Client: The target is a group-specific protein from Bacillaceae.

Target sequence: MRFYLASSFRNVEAVRMLATSLKKLGYTQTYDWTQHQRASEVHELKAIGELEKQAVERADLFILLLPAGKGSHVELGLALAHHKPILIYSPPGTVVDPSTFYYLNGVTHRESELNDLPTIIDEWVRST

Starting nanobody sequence: EVQLVESGGGLVQAGGSLRLSCVASGITLSNYVSAWYRQPPGNERDWVATIDDVLTAYADSVKGRFTVSRDNAKNTLYLQMNSLEPEDTATYYCWDLRYRIWGQGTLVTVSS

Predicted complex (target, then binder):
């Protein structure tokens, strides 16, 4: 089962921790965007953007770790259009700035400590 | 020293094939993203293909004709180019995302 993790570059550590835990559970990450600093050159943005598009389209699961940025919300839109199972994660006590797109069918919300999230995801996958 | 060295370019007739290689030294390609770009004469450098351990992506102009691959044991990136067209004439560069480095390039000339 393949997964894509969307978030902001400010959440790199959380994304890496979750990715490592999911890989240990037997999941495959389609693309690890945390392997580089934020790209700014047009040629870099083109190559990364095209790979990210494929990574969302080929994923079985789309997971958005809040807080997130504009790129991850574009990716949420791709996942919605492709009818992917979507999980939105918030740390405890996070005030979510709502979007109507968070409440569409197929979108699941979870709030937990980060260390519990791999188990929560695994249970979510088994129930769907 | 961190280095990417392209090879395999040359002169080929339209409809022909070439295989480009990019050997990495001082860095490891596995677990990261590699890409091919090309610079046609008098033009900007254009993206051709990207590869990671799971996926590939291609420019629309090369889909179905070009195949990117990577041999992690040889630390080598490949570009198999089939059904070559004169518009494919360019200097081809490999690029590593982690270190943001380019090779020196290999020239491909496709004659009609």
């Amino acid at each position: 089962m393949r997964f894509y993790l969307a978030s902001s570059f400010r959440n790199v550590e959380a994304v890496r921790m979750l990715a490592t835990s999911l890989k240990k559970l037997g999941y495959t990450q389609t693309y690890d965007w945390t392997q580089h600093q934020r790209a700014s050159e047009v040629h870099e943005l083109k190559a990364i953007g095209e790979l990210e598009k494929q990574a969302v389209e080929r994923a079985d699961l789309f997971i958005l770790l809040l807080p997130a940025g504009k790129g991850s919300h574009v990716e949420l839109g791709l996942a919605l259009a492709h009818h992917k199972p979507i999980l939105i994660y918030s740390p405890p006590g996070t005030v979510v700035d709502p979007s109507t797109f968070y409440y569409l069918n197929g979108v699941t919300h979870r709030e937990s400590e980060l260390n519990d999230l791999p188990t929560i995801i695994d249970e979510w996958v088994r129930s769907t | 020293e961190v280095q990417l060295v392209e090879s395999g370019g040359g002169l080929v007739q339209a409809g022909g094939s070439l295989r480009l290689s990019c050997v990495a030294s001082g860095i490891t390609l596995s677990n990261y993203v590699s890409a091919w770009y090309r610079q046609p004469p008098g033009n900007e450098r254009d993206w051709v293909a990207t590869i990671d351990d799971v996926l590939t992506a291609y420019a629309d102009s090369v889909k179905g004709r070009f195949t990117v691959s990577r041999d992690n044991a040889k630390n080598t990136l490949y570009l198999q180019m089939n059904s070559l067209e004169p518009e494919d004439t360019a200097t081809y560069y490999c690029w590593d995302l982690r270190y943001r480095i380019w090779g020196q390039g290999t020239l491909v000339t496709v004659s009609s």

Consultant: Every structure discussed here, and every gain, loss or tie, is computed rather than measured.

Client: Round one changes the binder by T56A+L97F, in CDR2 and CDR3. What happens?

Consultant: The pair is predicted to be strongly beneficial and gives us the working design. F97 keeps leucine's contacts with target H36 and I48 and adds E44 and A47, while binder position 56 stays peripheral. The ring may fill that surface better, but neither mutation can take the credit alone.

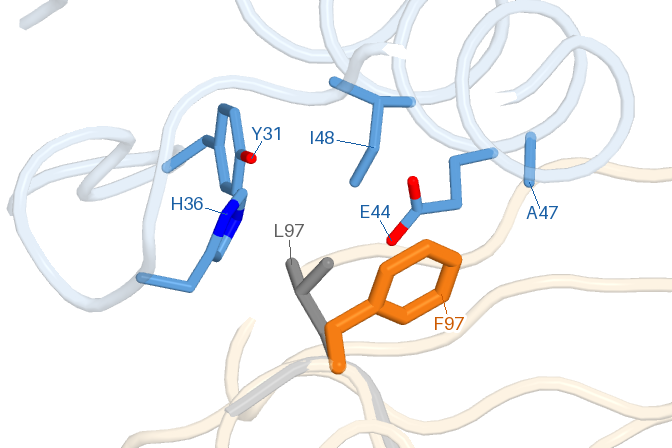
L97F beside target H36, E44, A47 and I48, with the old side chain gray, the new one orange and target residues blue. Only one of the repeated predictions is pictured each time, with dashes for its possible hydrogen bonds; the discussion ignores those that don't recur across predictions.

Client: And N31G, in CDR1?

Consultant: It comes out ahead in the prediction and is kept. Both residues only graze target Q35, but binder V33 now rests against that glutamine. Glycine's flexibility may let the loop settle.

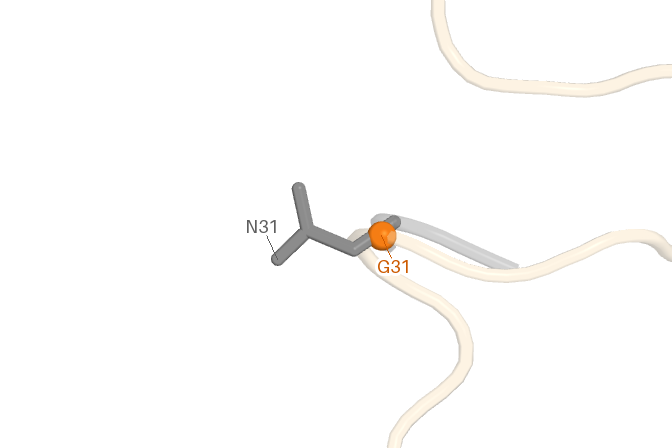
N31G, with no target residue near enough to draw.

Client: What about L55Q+A56I, in CDR2?

Consultant: That is predicted to be very harmful and is dropped. Leucine lies against target T30, Q54, A55 and R58. Glutamine instead hydrogen-bonds to target Q54 and the L51 backbone, and binder I56's backbone also bonds to that Q54. These bonds may not repay the lost nonpolar packing, though either mutation could be responsible.

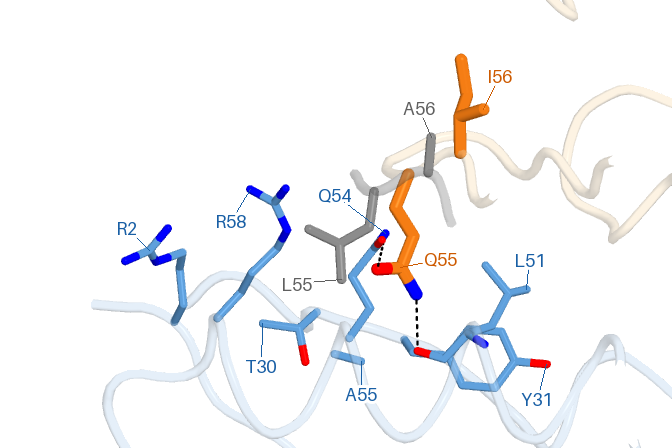
L55Q+A56I with target T30, L51, Q54, A55 and R58.

Client: And L55D alone?

Consultant: It falls far behind in the prediction. Aspartate trades leucine's packing for a salt bridge to target R58, and binder V54 loses target T28. The patch seems to value nonpolar coverage above charge pairing.

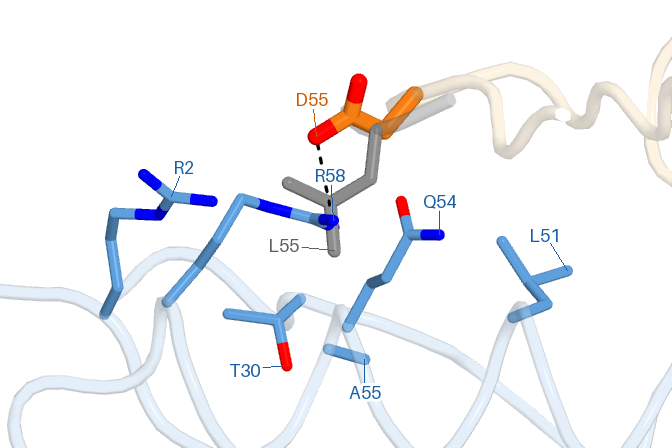
L55D with target T30, Q54, A55 and R58.

Client: How does R100N fare, in CDR3?

Consultant: It is predicted to be neutral, so arginine stays. A salt bridge to target E44 and hydrogen bonds to Q37 and the R38 backbone give way to a bond with target H43. New CDR1 contacts with target H36 may help compensate.

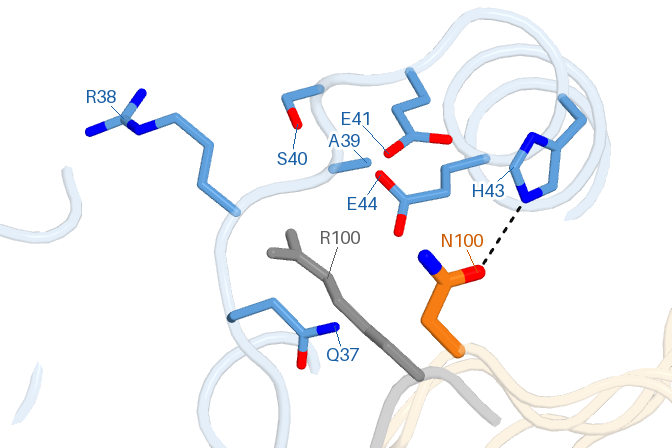
R100N with target Q37, R38, H43 and E44.

Client: What of G31T+T50N, spanning CDR1 and CDR2?

Consultant: Together they are predicted to be highly deleterious. Binder position 50 shifts from target L51 to A47, bonding to its backbone, while binder T31 and V33 lose touch with target Q35. Either disturbance could explain the drop.

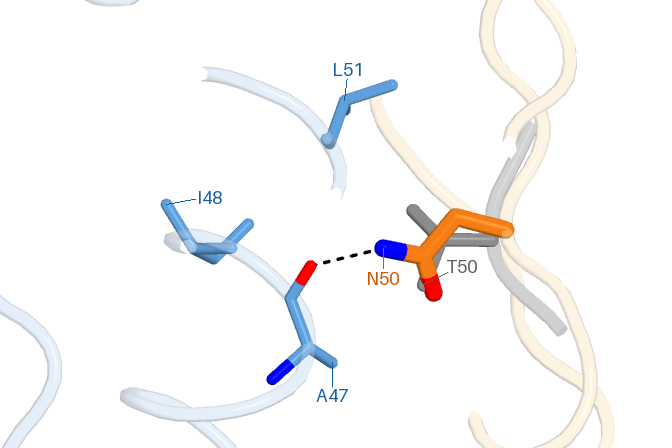
T50N with target A47, I48 and L51.

Client: And D52N+F97L, in CDR2 and CDR3?

Consultant: The prediction comes out about level, and the working design stands. Binder N52 gains a hydrogen bond to the target T30 backbone, where aspartate only brushes the surface. Leucine gives up target E44 and A47. The effects may cancel, or both may be small.

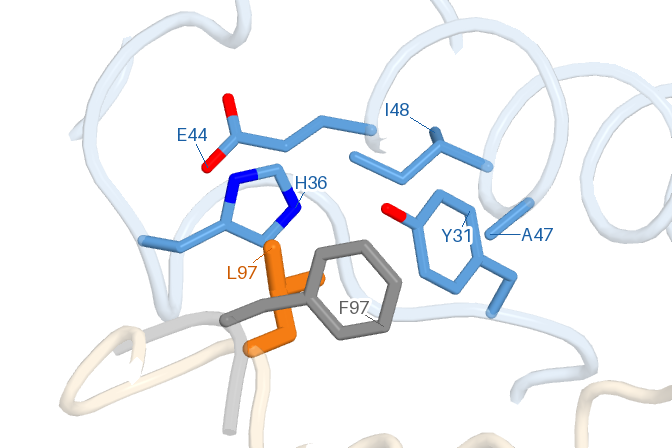
F97L with target H36, E44, A47 and I48.

Client: What does L55V do?

Consultant: It is predicted to be helpful and joins the working design. Valine keeps target A55 and R58 and exchanges T30 and Q54 for L51. Binder T50 also gains a bond to the target A47 backbone. A branched, nonpolar side chain still covers this helix, perhaps with a better fit.

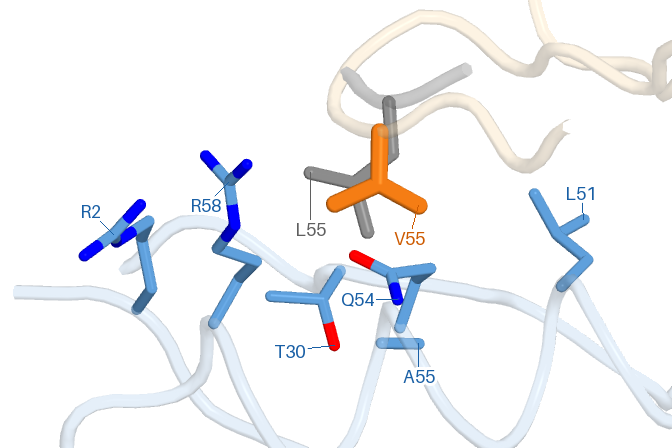
L55V with target T30, L51, Q54, A55 and R58.

Client: And its neighbor, V54R?

Consultant: That lands far behind in the prediction. Valine sits against target T28 and T30, whereas arginine keeps only T28, and binder V55 loses target R58. A long cation may be awkward near the target's R2 and R58.

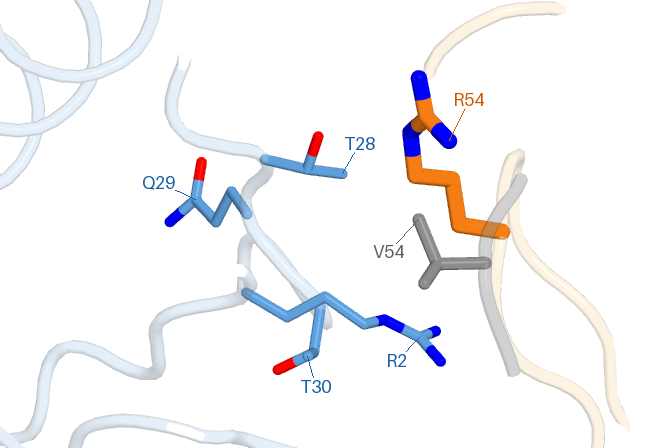
V54R with target R2, T28, Q29 and T30.

Client: What about V54G?

Consultant: This too is predicted to be very harmful. Glycine makes no lasting contact, and binder V33 loses target Y31 and L51. Taken with arginine, this suggests that the target's two threonines suit a compact nonpolar partner.

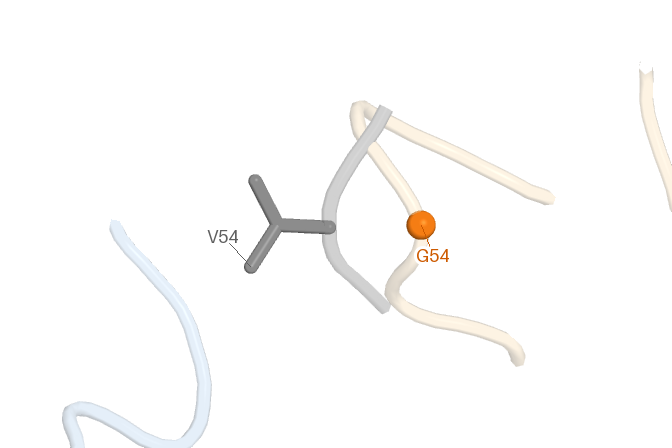
V54G, with the old binder laid onto the new pose and no target residue near enough to draw.

Client: How about D52L+R100I?

Consultant: The pair is predicted to be strongly deleterious. Leucine settles against target Y31 and L51, but isoleucine forfeits the salt bridge to target E44, and binder V54 leaves target T28 and T30. Since R100N loses that bridge harmlessly, disturbance of CDR2 is a plausible, unproven cause.

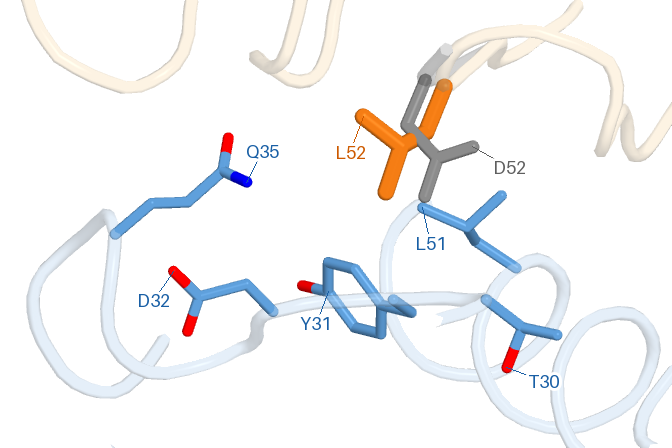
D52L with target T30, Y31, Q35 and L51.

Client: And A57S, in CDR2?

Consultant: It comes out behind in the prediction. Serine retains alanine's contact with target E50, adds Q54 and bonds to the L51 backbone, while binder T50 loses its bond to target A47. Burying a hydroxyl may cost more than it returns.

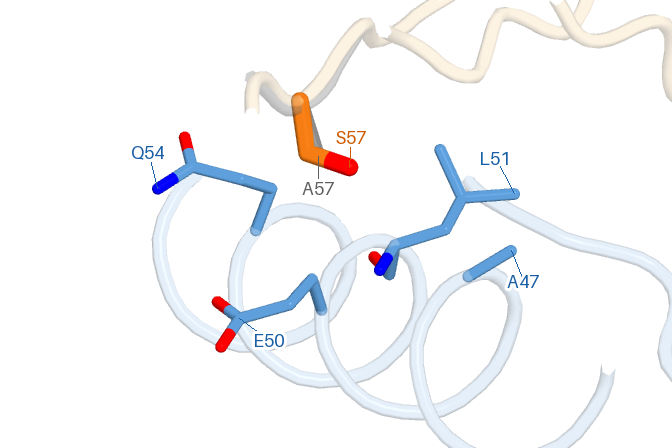
A57S with target A47, E50, L51 and Q54.

Client: What does V55I give?

Consultant: A neutral prediction, so valine remains. Isoleucine keeps valine's partners and also reaches target T30 and Q54. The site apparently accepts either side chain, with no reward for the extra contact.

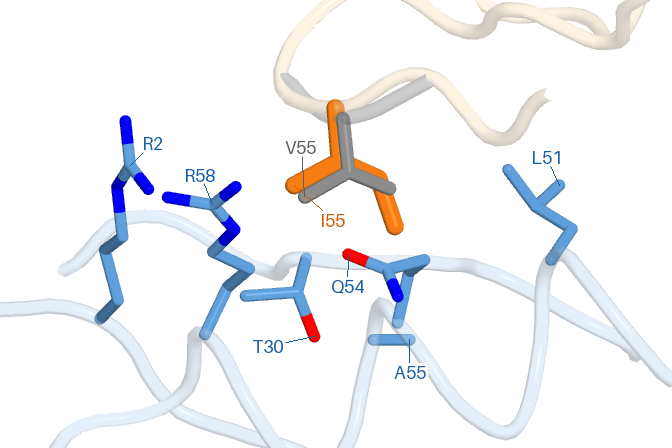
V55I with target T30, L51, Q54, A55 and R58.

Client: And Y32T, in CDR1?

Consultant: It is predicted to be harmless, but brings no gain and is not kept. Tyrosine's contact with target Q35 disappears, while binder R98 bonds to that residue's backbone. The ring looks dispensable.

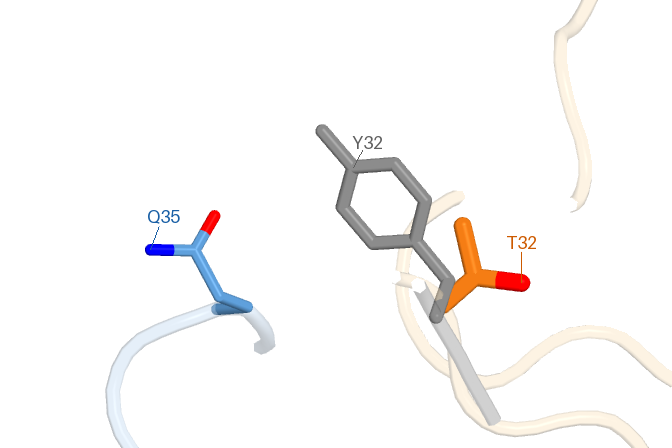
Y32T with target Q35.

Client: What about I51L+W95M, in CDR2 and CDR3?

Consultant: The combination is predicted to be deleterious. Tryptophan leans on target H43 and E44, which methionine hardly reaches, and binder Y37 loses a hydrogen bond to that histidine. Binder position 51 has little contact to lose, so the missing ring is the likelier cause, though it is not isolated.

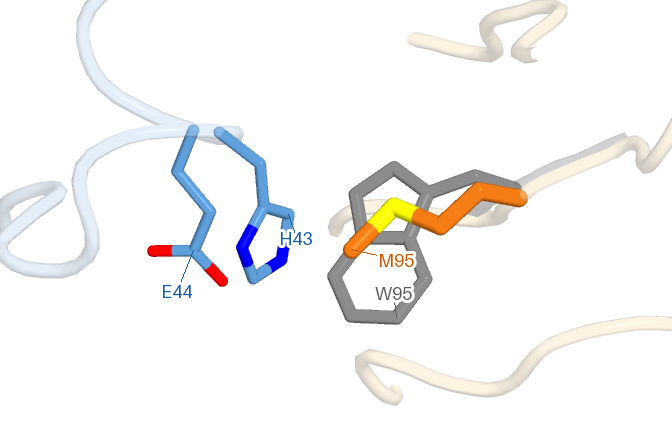
W95M with target H43 and E44.

Client: And D52N by itself?

Consultant: It ties in the prediction and is left out. The bond to the target T30 backbone appears again, without evident benefit. This hints that F97L also mattered little in their shared round, so phenylalanine's part in the opening gain is uncertain.

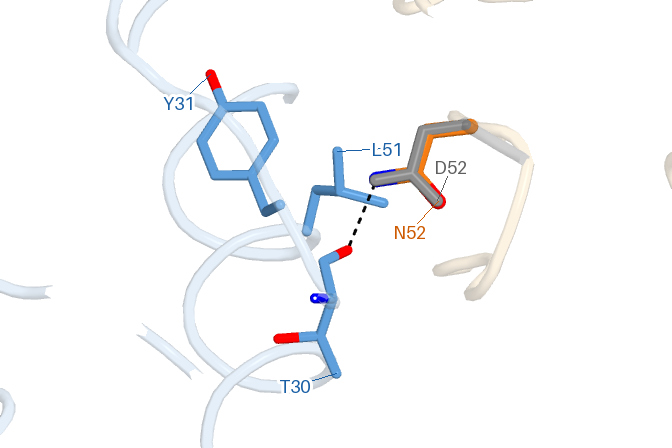
D52N with target T30, Y31 and L51.

Client: How does A57F do?

Consultant: It is predicted to be severely harmful. Alanine sits against target E50, but the variant cannot be placed reliably, so its contacts offer no explanation. The ring may simply be too large beside the helix.

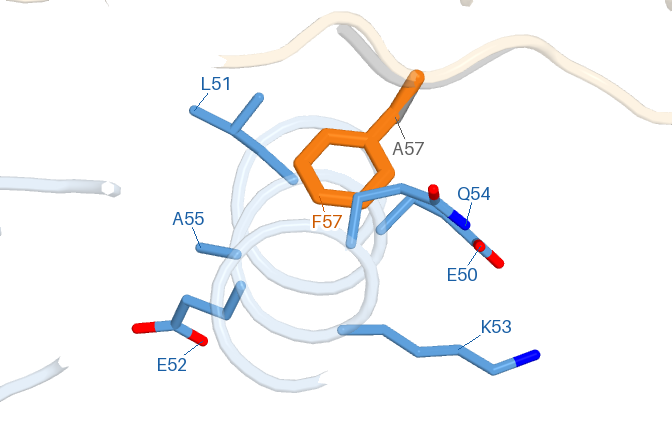
A57F laid onto the earlier design's pose, with target E50, L51 and Q54.

Client: And V55E?

Consultant: It comes out far behind in the prediction. Glutamate forms salt bridges with target R2 and R58 but abandons valine's packing against target L51 and A55. As with aspartate, charge pairing seems a poor substitute for nonpolar contact.

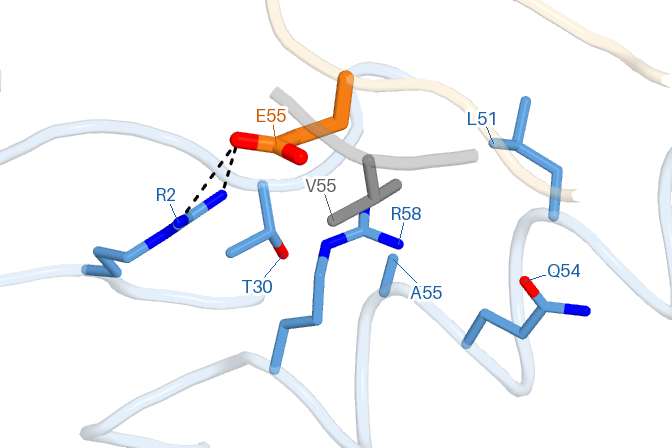
V55E with target R2, L51, A55 and R58.

Client: Which design is best overall?

Consultant: The one carrying N31G+L55V+T56A+L97F, which is far ahead of the start in the prediction and has a confidently modelled interface.

Final sequence: EVQLVESGGGLVQAGGSLRLSCVASGITLSGYVSAWYRQPPGNERDWVATIDDVVAAYADSVKGRFTVSRDNAKNTLYLQMNSLEPEDTATYYCWDFRYRIWGQGTLVTVSS

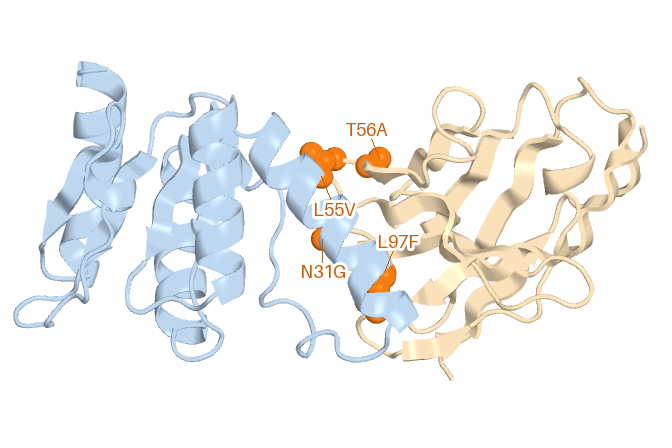
The whole final complex, with the target pale blue, the binder pale orange and side chains that differ from the start as orange spheres.

Client: So what does this target want from a binder?

Consultant: The predictions favor modest nonpolar side chains in CDR2: valine at 54 against target T28 and T30, valine or isoleucine at 55 against target L51, A55 and R58, and alanine at 57 beside target E50. In CDR1 they favor glycine at 31, with binder V33 resting on target Y31, Q35 and L51.

Binder aromatics cover the other end of the target helix. W95 appears worth keeping beside target H43, which the binder's framework Y37 and W102 also touch, while framework W47 meets target K46, A47 and E50. Those framework positions are untested. Binder A56 and F97 are favored as a pair, and positions 32, 52 and 100 tolerate the small polar replacements tried.

The predictions argue against acidic residues at binder 55, arginine or glycine at 54, and serine or a bulky ring at 57. An added hydrogen bond or salt bridge is no sign of improvement here, especially when it displaces nonpolar packing.